# Fitting a nanobody to a GYD domain protein

A methionine near the end of a helix makes a good landmark on this target. Its greasy side chain lies against a tryptophan of the starting nanobody, while its backbone takes a hydrogen bond from a tyrosine. It belongs to the mostly helical binding site of a GYD domain-containing protein from an unclassified member of candidate division Zixibacteria.

Target sequence: MPKFVVMAKGTMEIKKNIKELKQKFIDLSNLFKAKEARVINAYAVMGYYDYLFITEASNLETAFELSAMIGAMGSFECETWPIMPLEELYDLI

Starting nanobody (VHH): QVQLVESGGGLVQPGGSLRLSCAASGFTFGLPAMNWYRQVPGQGLEWVTSILISGSAAYADSVKGRFTVSRDNPKSTVSLQMNSLKPEDTGVYYCMAVESYYSTIQHWGQGTQVTVSS

Modelled complex:
């Protein structure tokens, strides 16, 4: 299944309230599940971005829809990048 | 000015149905992606469903299969059909839109009360 990394910057409100943040991660996981996708791993990031999610979705169109829906939920500004394990890349080049 | 107005809340017995509506006005380029959230007593604000301009929708696990969101873009309205209602669905339901998926500027309705009780 194609994998995508979502680099997220949270709003100031979400970053100030750990309980609300936990609920937003639950909401995010439910969103991905609703599109037959999933969040594989989630990480806090110590840089310009605040969070990183390793995800999978069935195709590029679904990944675009998920990116739009994450933005529409109003708690995160995101960039979504397609990713591939290096071992798989070795098989293509 | 952007306005969102919810309607259709009320009291219903468990297993019953309600249809919520969200009427939008003041958006320059038509109604963007829309969300339904709910405030359940004793809990925070919970995401329920989102619908894109295209009509593509996603649902929280707790409502999937029971709730259906739809939109009428020419009329700038979004509806939430709620079937098989349970007492845990009780809460204030809000529609919300951001100005675009690039933005975190949120517009909220006033909310409509849904009560599921014998």
């Amino acid at each position: 299944m194609p994998k995508f990394v979502v680099m997220a910057k949270g709003t100031m409100e979400i970053k100030k309230n750990i309980k609300e943040l936990k609920q937003k991660f639950i909401d995010l996981s439910n969103l991905f599940k609703a599109k037959e996708a999933r969040v594989i791993n989630a990480y806090a990031v110590m840089g310009y971005y605040d969070y990183l999610f390793i995800t999978e979705a069935s195709n590029l169109e679904t990944a675009f829809e998920l990116s739009a829906m994450i933005g529409a939920m109003g708690s995160f500004e995101c960039e979504t990048w397609p990713i591939m394990p290096l071992e798989e890349l070795y098989d293509l080049i | 000015q952007v306005q969102l107005v919810e309607s259709g809340g009320g009291l219903v017995q468990p297993g019953g149905s309600l249809r919520l509506s969200c009427a939008a006005s003041g958006f320059t380029f038509g109604l963007p992606a829309m969300n339904w959230y709910r405030q359940v007593p004793g809990q925070g604000l919970e995401w329920v469903t989102s619908i894109l301009i295209s009509g593509s929708a996603a649902y929280a696990d707790s409502v999937k299969g029971r709730f259906t969101v739809s939109r009428d873009n020419p009329k700038s309205t979004v509806s939430l059909q709620m079937n098989s209602l349970k007492p845990e669905d009780t809460g204030v339901y809000y529609c919300m839109a951001v100005e675009s998926y690039y933005s975190t500027i949120q517009h909220w309705g006033q909310g409509t009360q849904v009560t599921v009780s014998s």

Every structure and binding effect described here is a computational prediction, not a measurement. Residues are numbered sequentially along each chain, not by an antibody scheme. Each mutant is made from the best design so far, the current lead, and compared with it.

## 1. p.Tyr101Phe

For p.Tyr101Phe, the prediction is essentially unchanged affinity. In the binder's CDR3, Tyr101 rests on target Ala68. Phenylalanine keeps that contact and also reaches target Ser67, so the tyrosine's hydroxyl seems dispensable. The starting design remains the current lead.

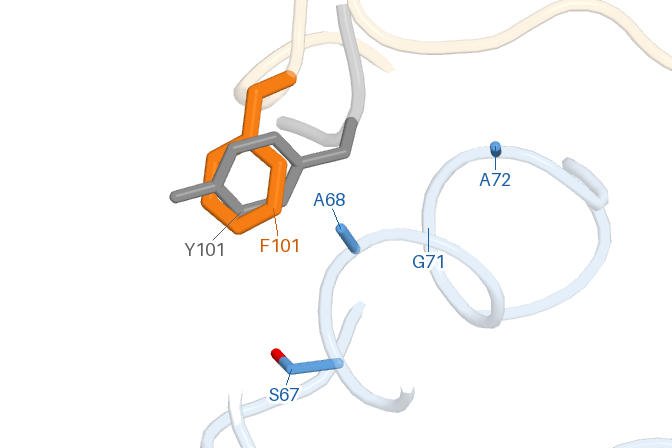
Binder p.Tyr101Phe beside target Ser67, Ala68, Gly71 and Ala72, with the old side chain in gray, the new one in orange and the target's residues in blue. The close-ups each come from a single predicted structure, whose polar contacts are dashed; a bond that most other predictions lack is treated as absent in the text.

## 2. p.Leu52Pro

Set against the current lead, p.Leu52Pro is predicted to bind worse. Leu52, in CDR2, lies across Glu65, Ala68 and Met69 of a target helix, and with proline the model cannot place the binder reliably. Proline has less reach and constrains the backbone, either of which could spoil the fit. Leucine stays.

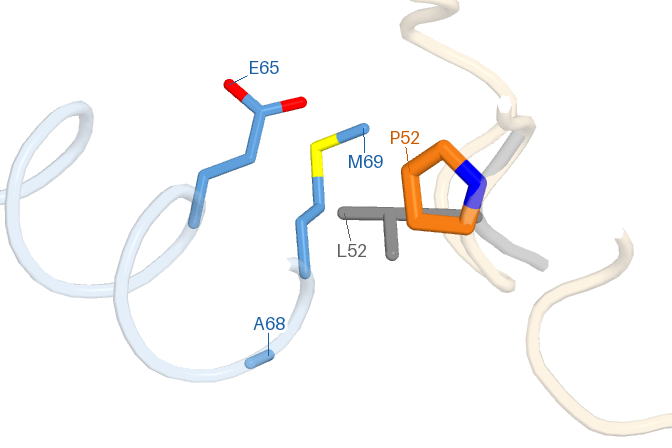
Binder p.Leu52Pro with target Glu65, Ala68 and Met69.

## 3. p.Ala58Thr

According to the model, p.Ala58Thr probably impairs recognition of the target. The methyl group of Ala58, also in CDR2, sits against target Met69, whereas the mutant has no dependable docking position. Threonine's branched, partly polar side chain may be too much for a snug nonpolar spot. Alanine is kept.

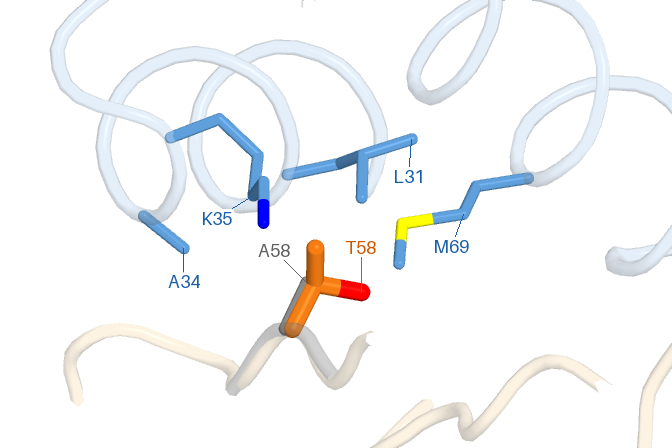
Binder p.Ala58Thr, laid onto the earlier design's pose, with target Leu31, Ala34, Lys35 and Met69.

## 4. p.Leu52Phe

In the calculations, p.Leu52Phe appears to compromise binding. Leucine's contacts with target Glu65, Ala68 and Met69 give way to an uncertain pose. Phenylalanine is hydrophobic too, so this result and the proline one suggest that size and shape matter here. The current lead stands.

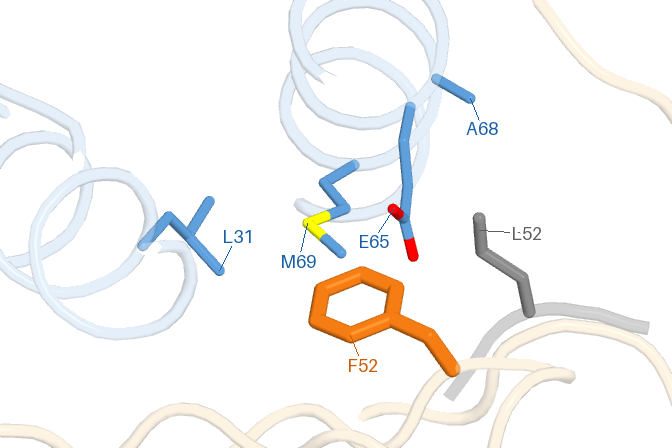
Binder p.Leu52Phe with target Leu31, Glu65, Ala68 and Met69.

## 5. p.Tyr59Asn

Compared with the current lead, the binder carrying p.Tyr59Asn shows a large gain in predicted affinity. Tyrosine and asparagine at this CDR2 position both merely graze target Asn30 and Ala34, so the contacts do not explain the gain. An effect on the binder's own conformation is possible but unproven. This mutant becomes the current lead.

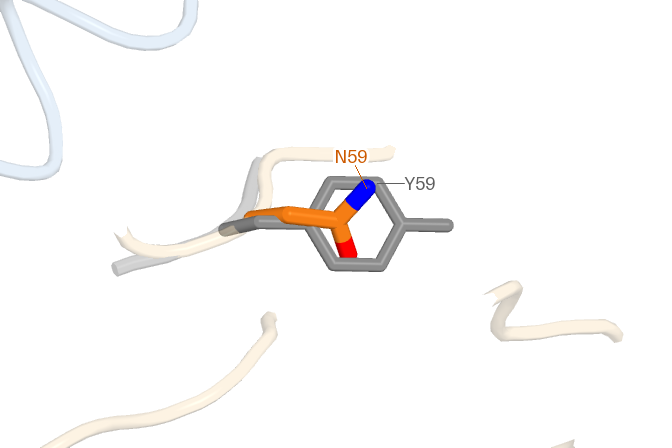
Binder p.Tyr59Asn, with no target residue close enough to be drawn.

## 6. p.Ser56Asp

For p.Ser56Asp, the prediction is a large loss of affinity. Ser56 in CDR2 hydrogen-bonds to target Lys35 and Glu65, and the aspartate mutant finds no convincing pose. A carboxylate might suit the lysine, but it cannot donate a hydrogen bond to the glutamate and would probably repel it. Serine stays.

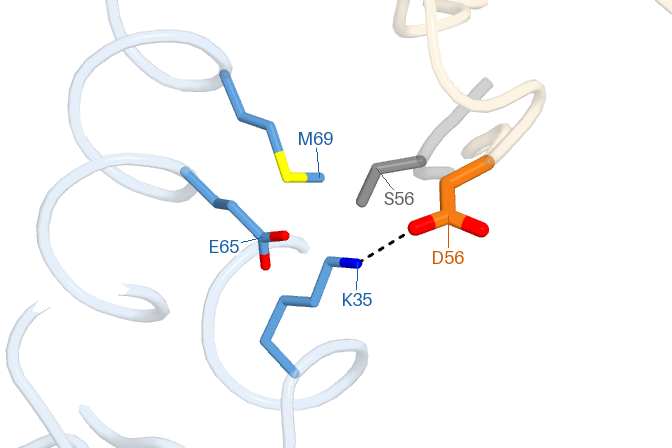
Binder p.Ser56Asp with target Lys35, Glu65 and Met69.

## 7. p.Val98Thr

Set against the current lead, p.Val98Thr is predicted to bind about equally well. Val98 in CDR3 presses on target Ala72, while threonine only brushes Gly71, Ala72 and Gly74. The two side chains are similar in shape, which may be why trading a methyl for a hydroxyl is tolerated. Valine is retained.

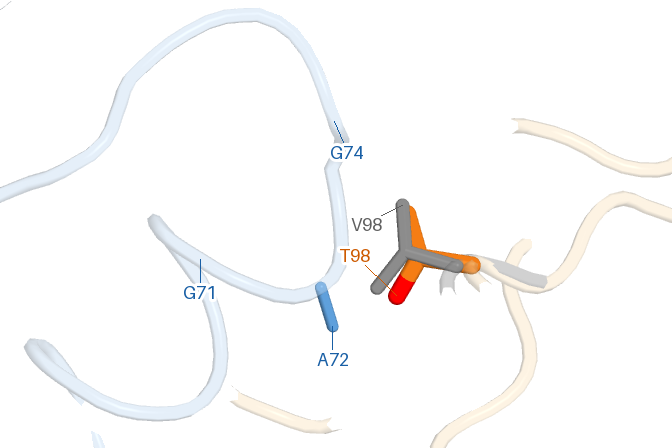
Binder p.Val98Thr with target Gly71, Ala72 and Gly74.

## 8. p.Tyr101Val

According to the model, p.Tyr101Val probably leaves recognition intact. Valine rests on target Ala68 as tyrosine does. With the hydroxyl and now the whole ring apparently expendable, this position seems to ask for little. The current lead keeps Tyr101.

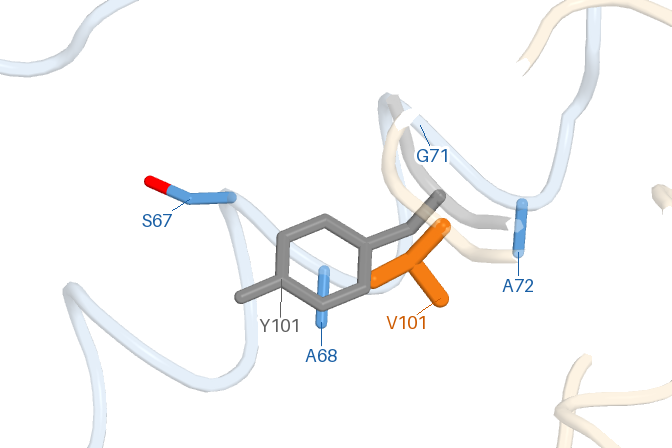
Binder p.Tyr101Val with target Ser67, Ala68, Gly71 and Ala72.

## 9. p.Asn35Gly and p.Leu52Asp

In the calculations, p.Asn35Gly together with p.Leu52Asp appears to compromise binding severely. No reliable pose emerges. Glycine removes the CDR1 side chain that hydrogen-bonds to the backbone of target Ala72. Aspartate replaces leucine's nonpolar contact with target Ala68 and Met69 by a negative charge near Glu65. Either could be costly, and the pair cannot tell us which. Both are discarded.

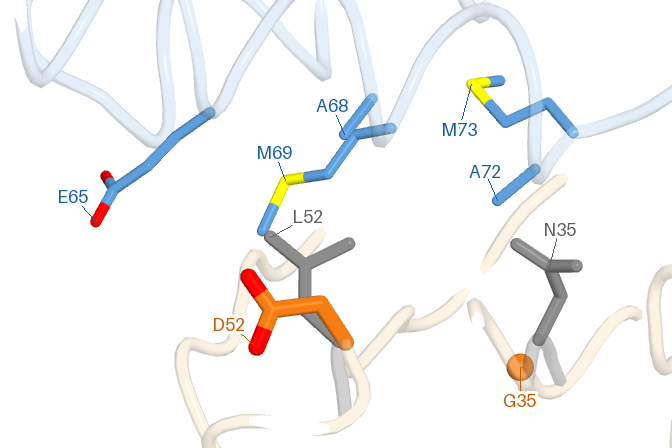
Binder p.Asn35Gly and p.Leu52Asp, laid onto the earlier design's pose, with target Glu65, Ala68, Met69, Ala72 and Met73.

## 10. p.Gln106Asn

Compared with the current lead, the binder carrying p.Gln106Asn shows no real change in predicted affinity. Gln106 in CDR3 hydrogen-bonds to the backbone of target Gly74. The shorter asparagine keeps that bond and also lies against target Glu13, forming a hydrogen bond with it. Binder Trp108 bonds to Glu13 too, while binder Leu52 loses contact with target Glu65. These shifts bring no net benefit, and the current lead is unchanged.

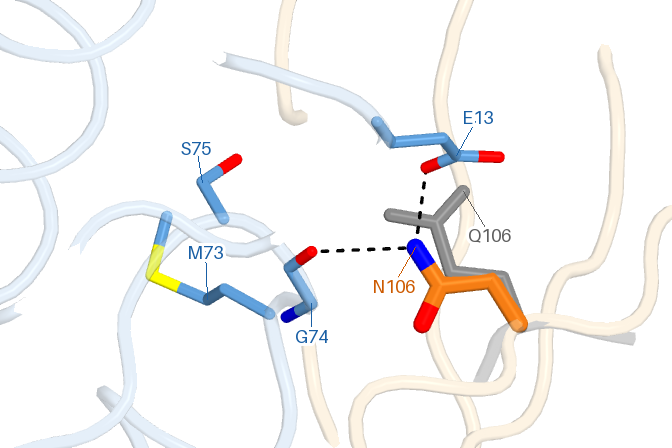
Binder p.Gln106Asn with target Glu13, Met73, Gly74 and Ser75.

## 11. p.Phe29Gly and p.Ser50Val

For p.Phe29Gly with p.Ser50Val, the prediction is a gain of affinity. Position 29 in CDR1 has no lasting contact with the target before or after. In CDR2, Ser50 only skims target Met73, whereas valine settles against target Met69. A nonpolar side chain beside methionine is a plausible source of the gain, but neither mutation is tested alone. Both pass into the new current lead.

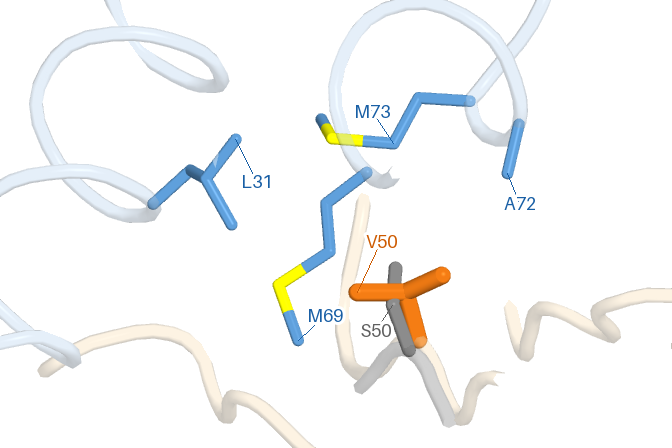
Binder p.Ser50Val with target Leu31, Met69, Ala72 and Met73.

## 12. p.Val50Ser and p.Gln106Arg

Set against the current lead, p.Val50Ser with p.Gln106Arg is predicted to bind far worse. Serine gives up valine's contact with target Met69 and again just skims Met73. Arginine still touches target Gly74, but loses the backbone hydrogen bond and brings a positive charge near target Lys24. Poorer packing and repulsion may both contribute, and neither mutation is kept.

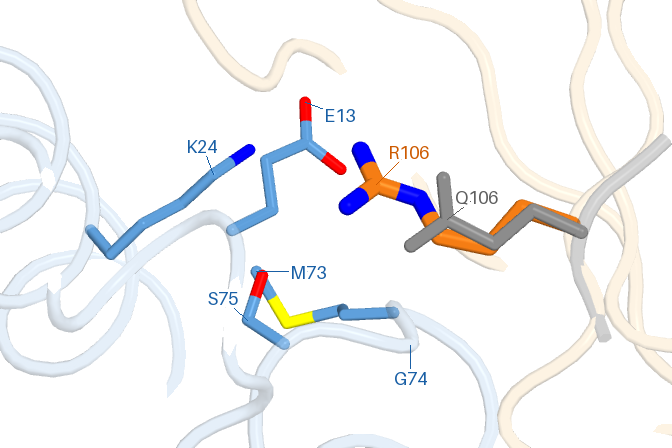
Binder p.Gln106Arg with target Glu13, Lys24, Met73, Gly74 and Ser75.

## 13. p.Val50Tyr

According to the model, p.Val50Tyr probably impairs recognition badly. Where valine fits against target Met69, tyrosine leaves the binder without a trustworthy pose. The likeliest reading is that the space beside the target's methionines cannot hold a large, rigid ring. Valine stays.

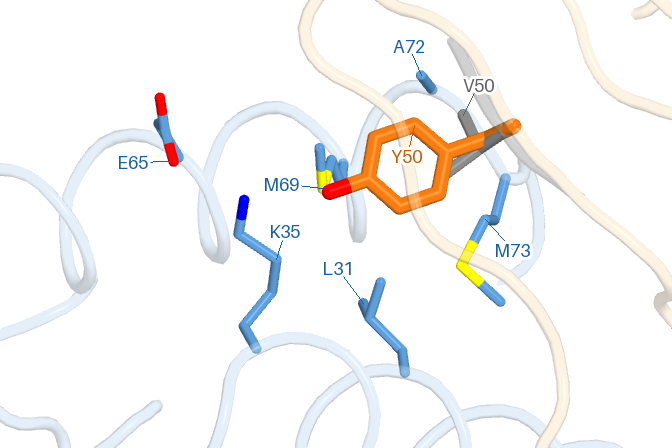
Binder p.Val50Tyr, laid onto the earlier design's pose, with target Leu31, Lys35, Glu65, Met69, Ala72 and Met73.

## 14. p.Val50Ile

In the calculations, p.Val50Ile appears neutral for binding. Isoleucine keeps valine's contact with target Met69 and extends to Ala72, while binder Leu52 loses touch with target Ala68. There seems to be room for one more carbon, with nothing gained by filling it. The current lead retains valine.

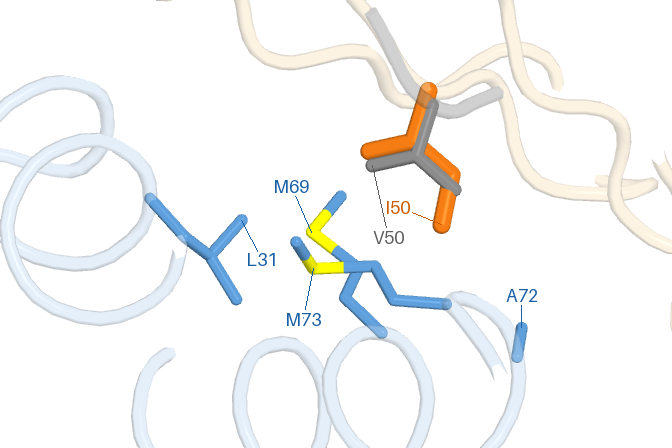
Binder p.Val50Ile with target Leu31, Met69, Ala72 and Met73.

## 15. p.Asn35Gly and p.Tyr101Val

Compared with the current lead, the binder carrying p.Asn35Gly and p.Tyr101Val shows a large loss of predicted affinity. Its placement on the target is uncertain. Tyr101 has no persistent target contact in the current lead, and valine was tolerated there in mutant 8. Suspicion therefore falls on losing Asn35 and its hydrogen bond to the backbone of target Ala72, though p.Asn35Gly is not tested alone. Both mutations are dropped.

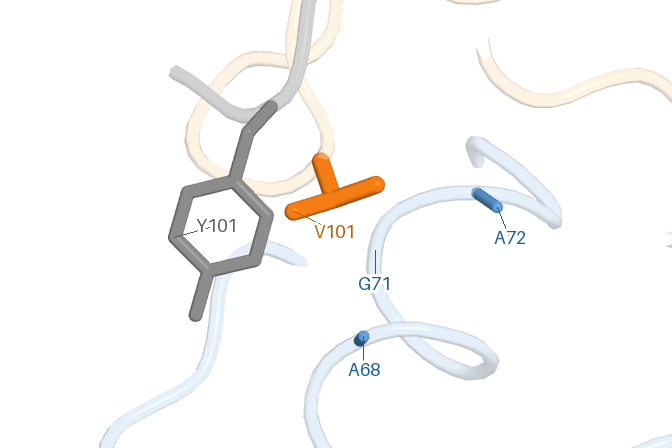
Binder p.Tyr101Val with target Ala68, Gly71 and Ala72.

## 16. p.Gln106Asn

For p.Gln106Asn, now on a binder with Gly29 and Val50, the prediction is a gain of affinity. As in mutant 10, asparagine preserves glutamine's bond to the backbone of target Gly74, nestles against target Glu13 and hydrogen-bonds to it, as does binder Trp108. Both binder side chains have NH donors that suit a carboxylate.

This time no contact is lost elsewhere, which may be part of the difference. A mutation's value can evidently depend on the rest of the binder. Asn106 joins the current lead.

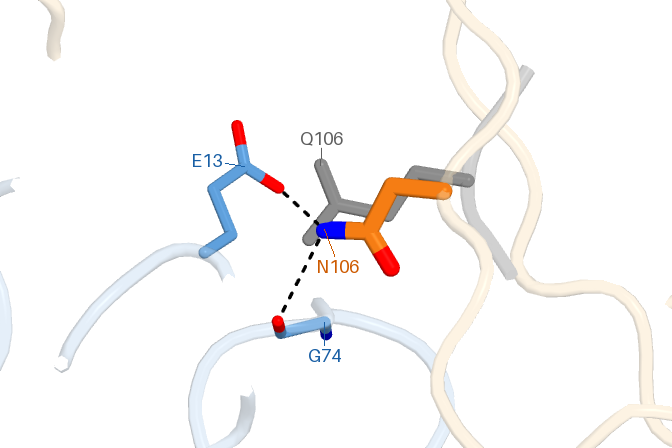
Binder p.Gln106Asn with target Glu13 and Gly74.

## 17. p.Asn59Tyr and p.Asn106Gln

Set against the current lead, p.Asn59Tyr with p.Asn106Gln is predicted to bind far worse. Position 59 still only grazes target Asn30 and Ala34. Glutamine keeps the bond to target Gly74, but binder residues 106 and 108 both lose their hydrogen bonds to target Glu13. Binder Ser56 gains one to target Lys35, which does not make up the loss. The result agrees with mutants 5 and 16 without apportioning the cost, and both asparagines stay.

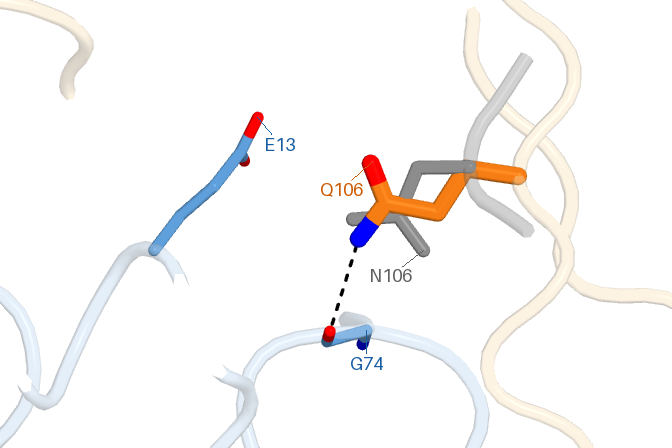
Binder p.Asn106Gln with target Glu13 and Gly74.

## What this target wants from a binder

The best design is mutant 16, which carries p.Phe29Gly, p.Ser50Val, p.Tyr59Asn and p.Gln106Asn. It is predicted to bind far better than the starting nanobody, and its interface is modelled with confidence.

Final sequence: QVQLVESGGGLVQPGGSLRLSCAASGFTGGLPAMNWYRQVPGQGLEWVTVILISGSAANADSVKGRFTVSRDNPKSTVSLQMNSLKPEDTGVYYCMAVESYYSTINHWGQGTQVTVSS

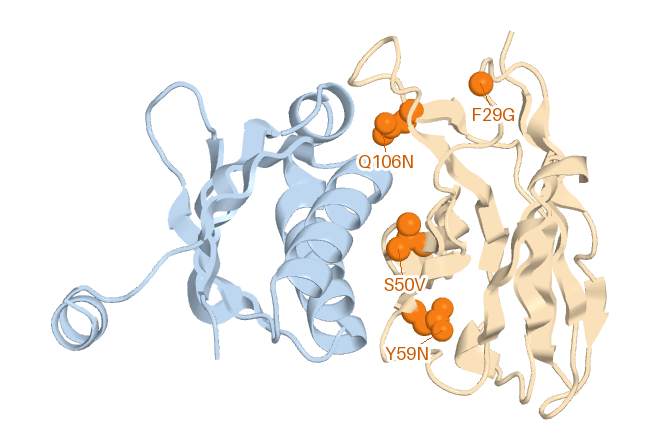
The whole final complex, with the target in pale blue, the binder in pale orange and the side chains that differ from the start as orange spheres.

The predictions favor a close nonpolar fit around the target's two methionines. Binder Val50, Leu52 and Ala58 surround Met69, while Trp47 and Met96, neither of them varied, cover Met73. Position 50 suits valine or isoleucine, 52 suits leucine and 58 suits alanine.

Around that core, they favor neutral hydrogen-bond donors. Binder Asn35, Tyr37 and Asn106 bond to the target backbone at Ala72, Met73 and Gly74, respectively. Binder Ser56 meets target Glu65, and binder Asn106 and Trp108 share target Glu13. Binder Asp61 forms a salt bridge with target Lys33, though its worth is untested. Asparagine is also strongly preferred to tyrosine at binder position 59, for reasons the contacts do not reveal, while 98 and 101 tolerate the substitutions tried singly.

The predictions disfavor aromatic rings at binder positions 50 and 52, proline at 52, threonine at 58 and aspartate at 56. On the weaker evidence of double mutants, they also argue against glycine at 35, aspartate at 52 and arginine at 106, the last two of which would put like charges near target Glu65 and Lys24.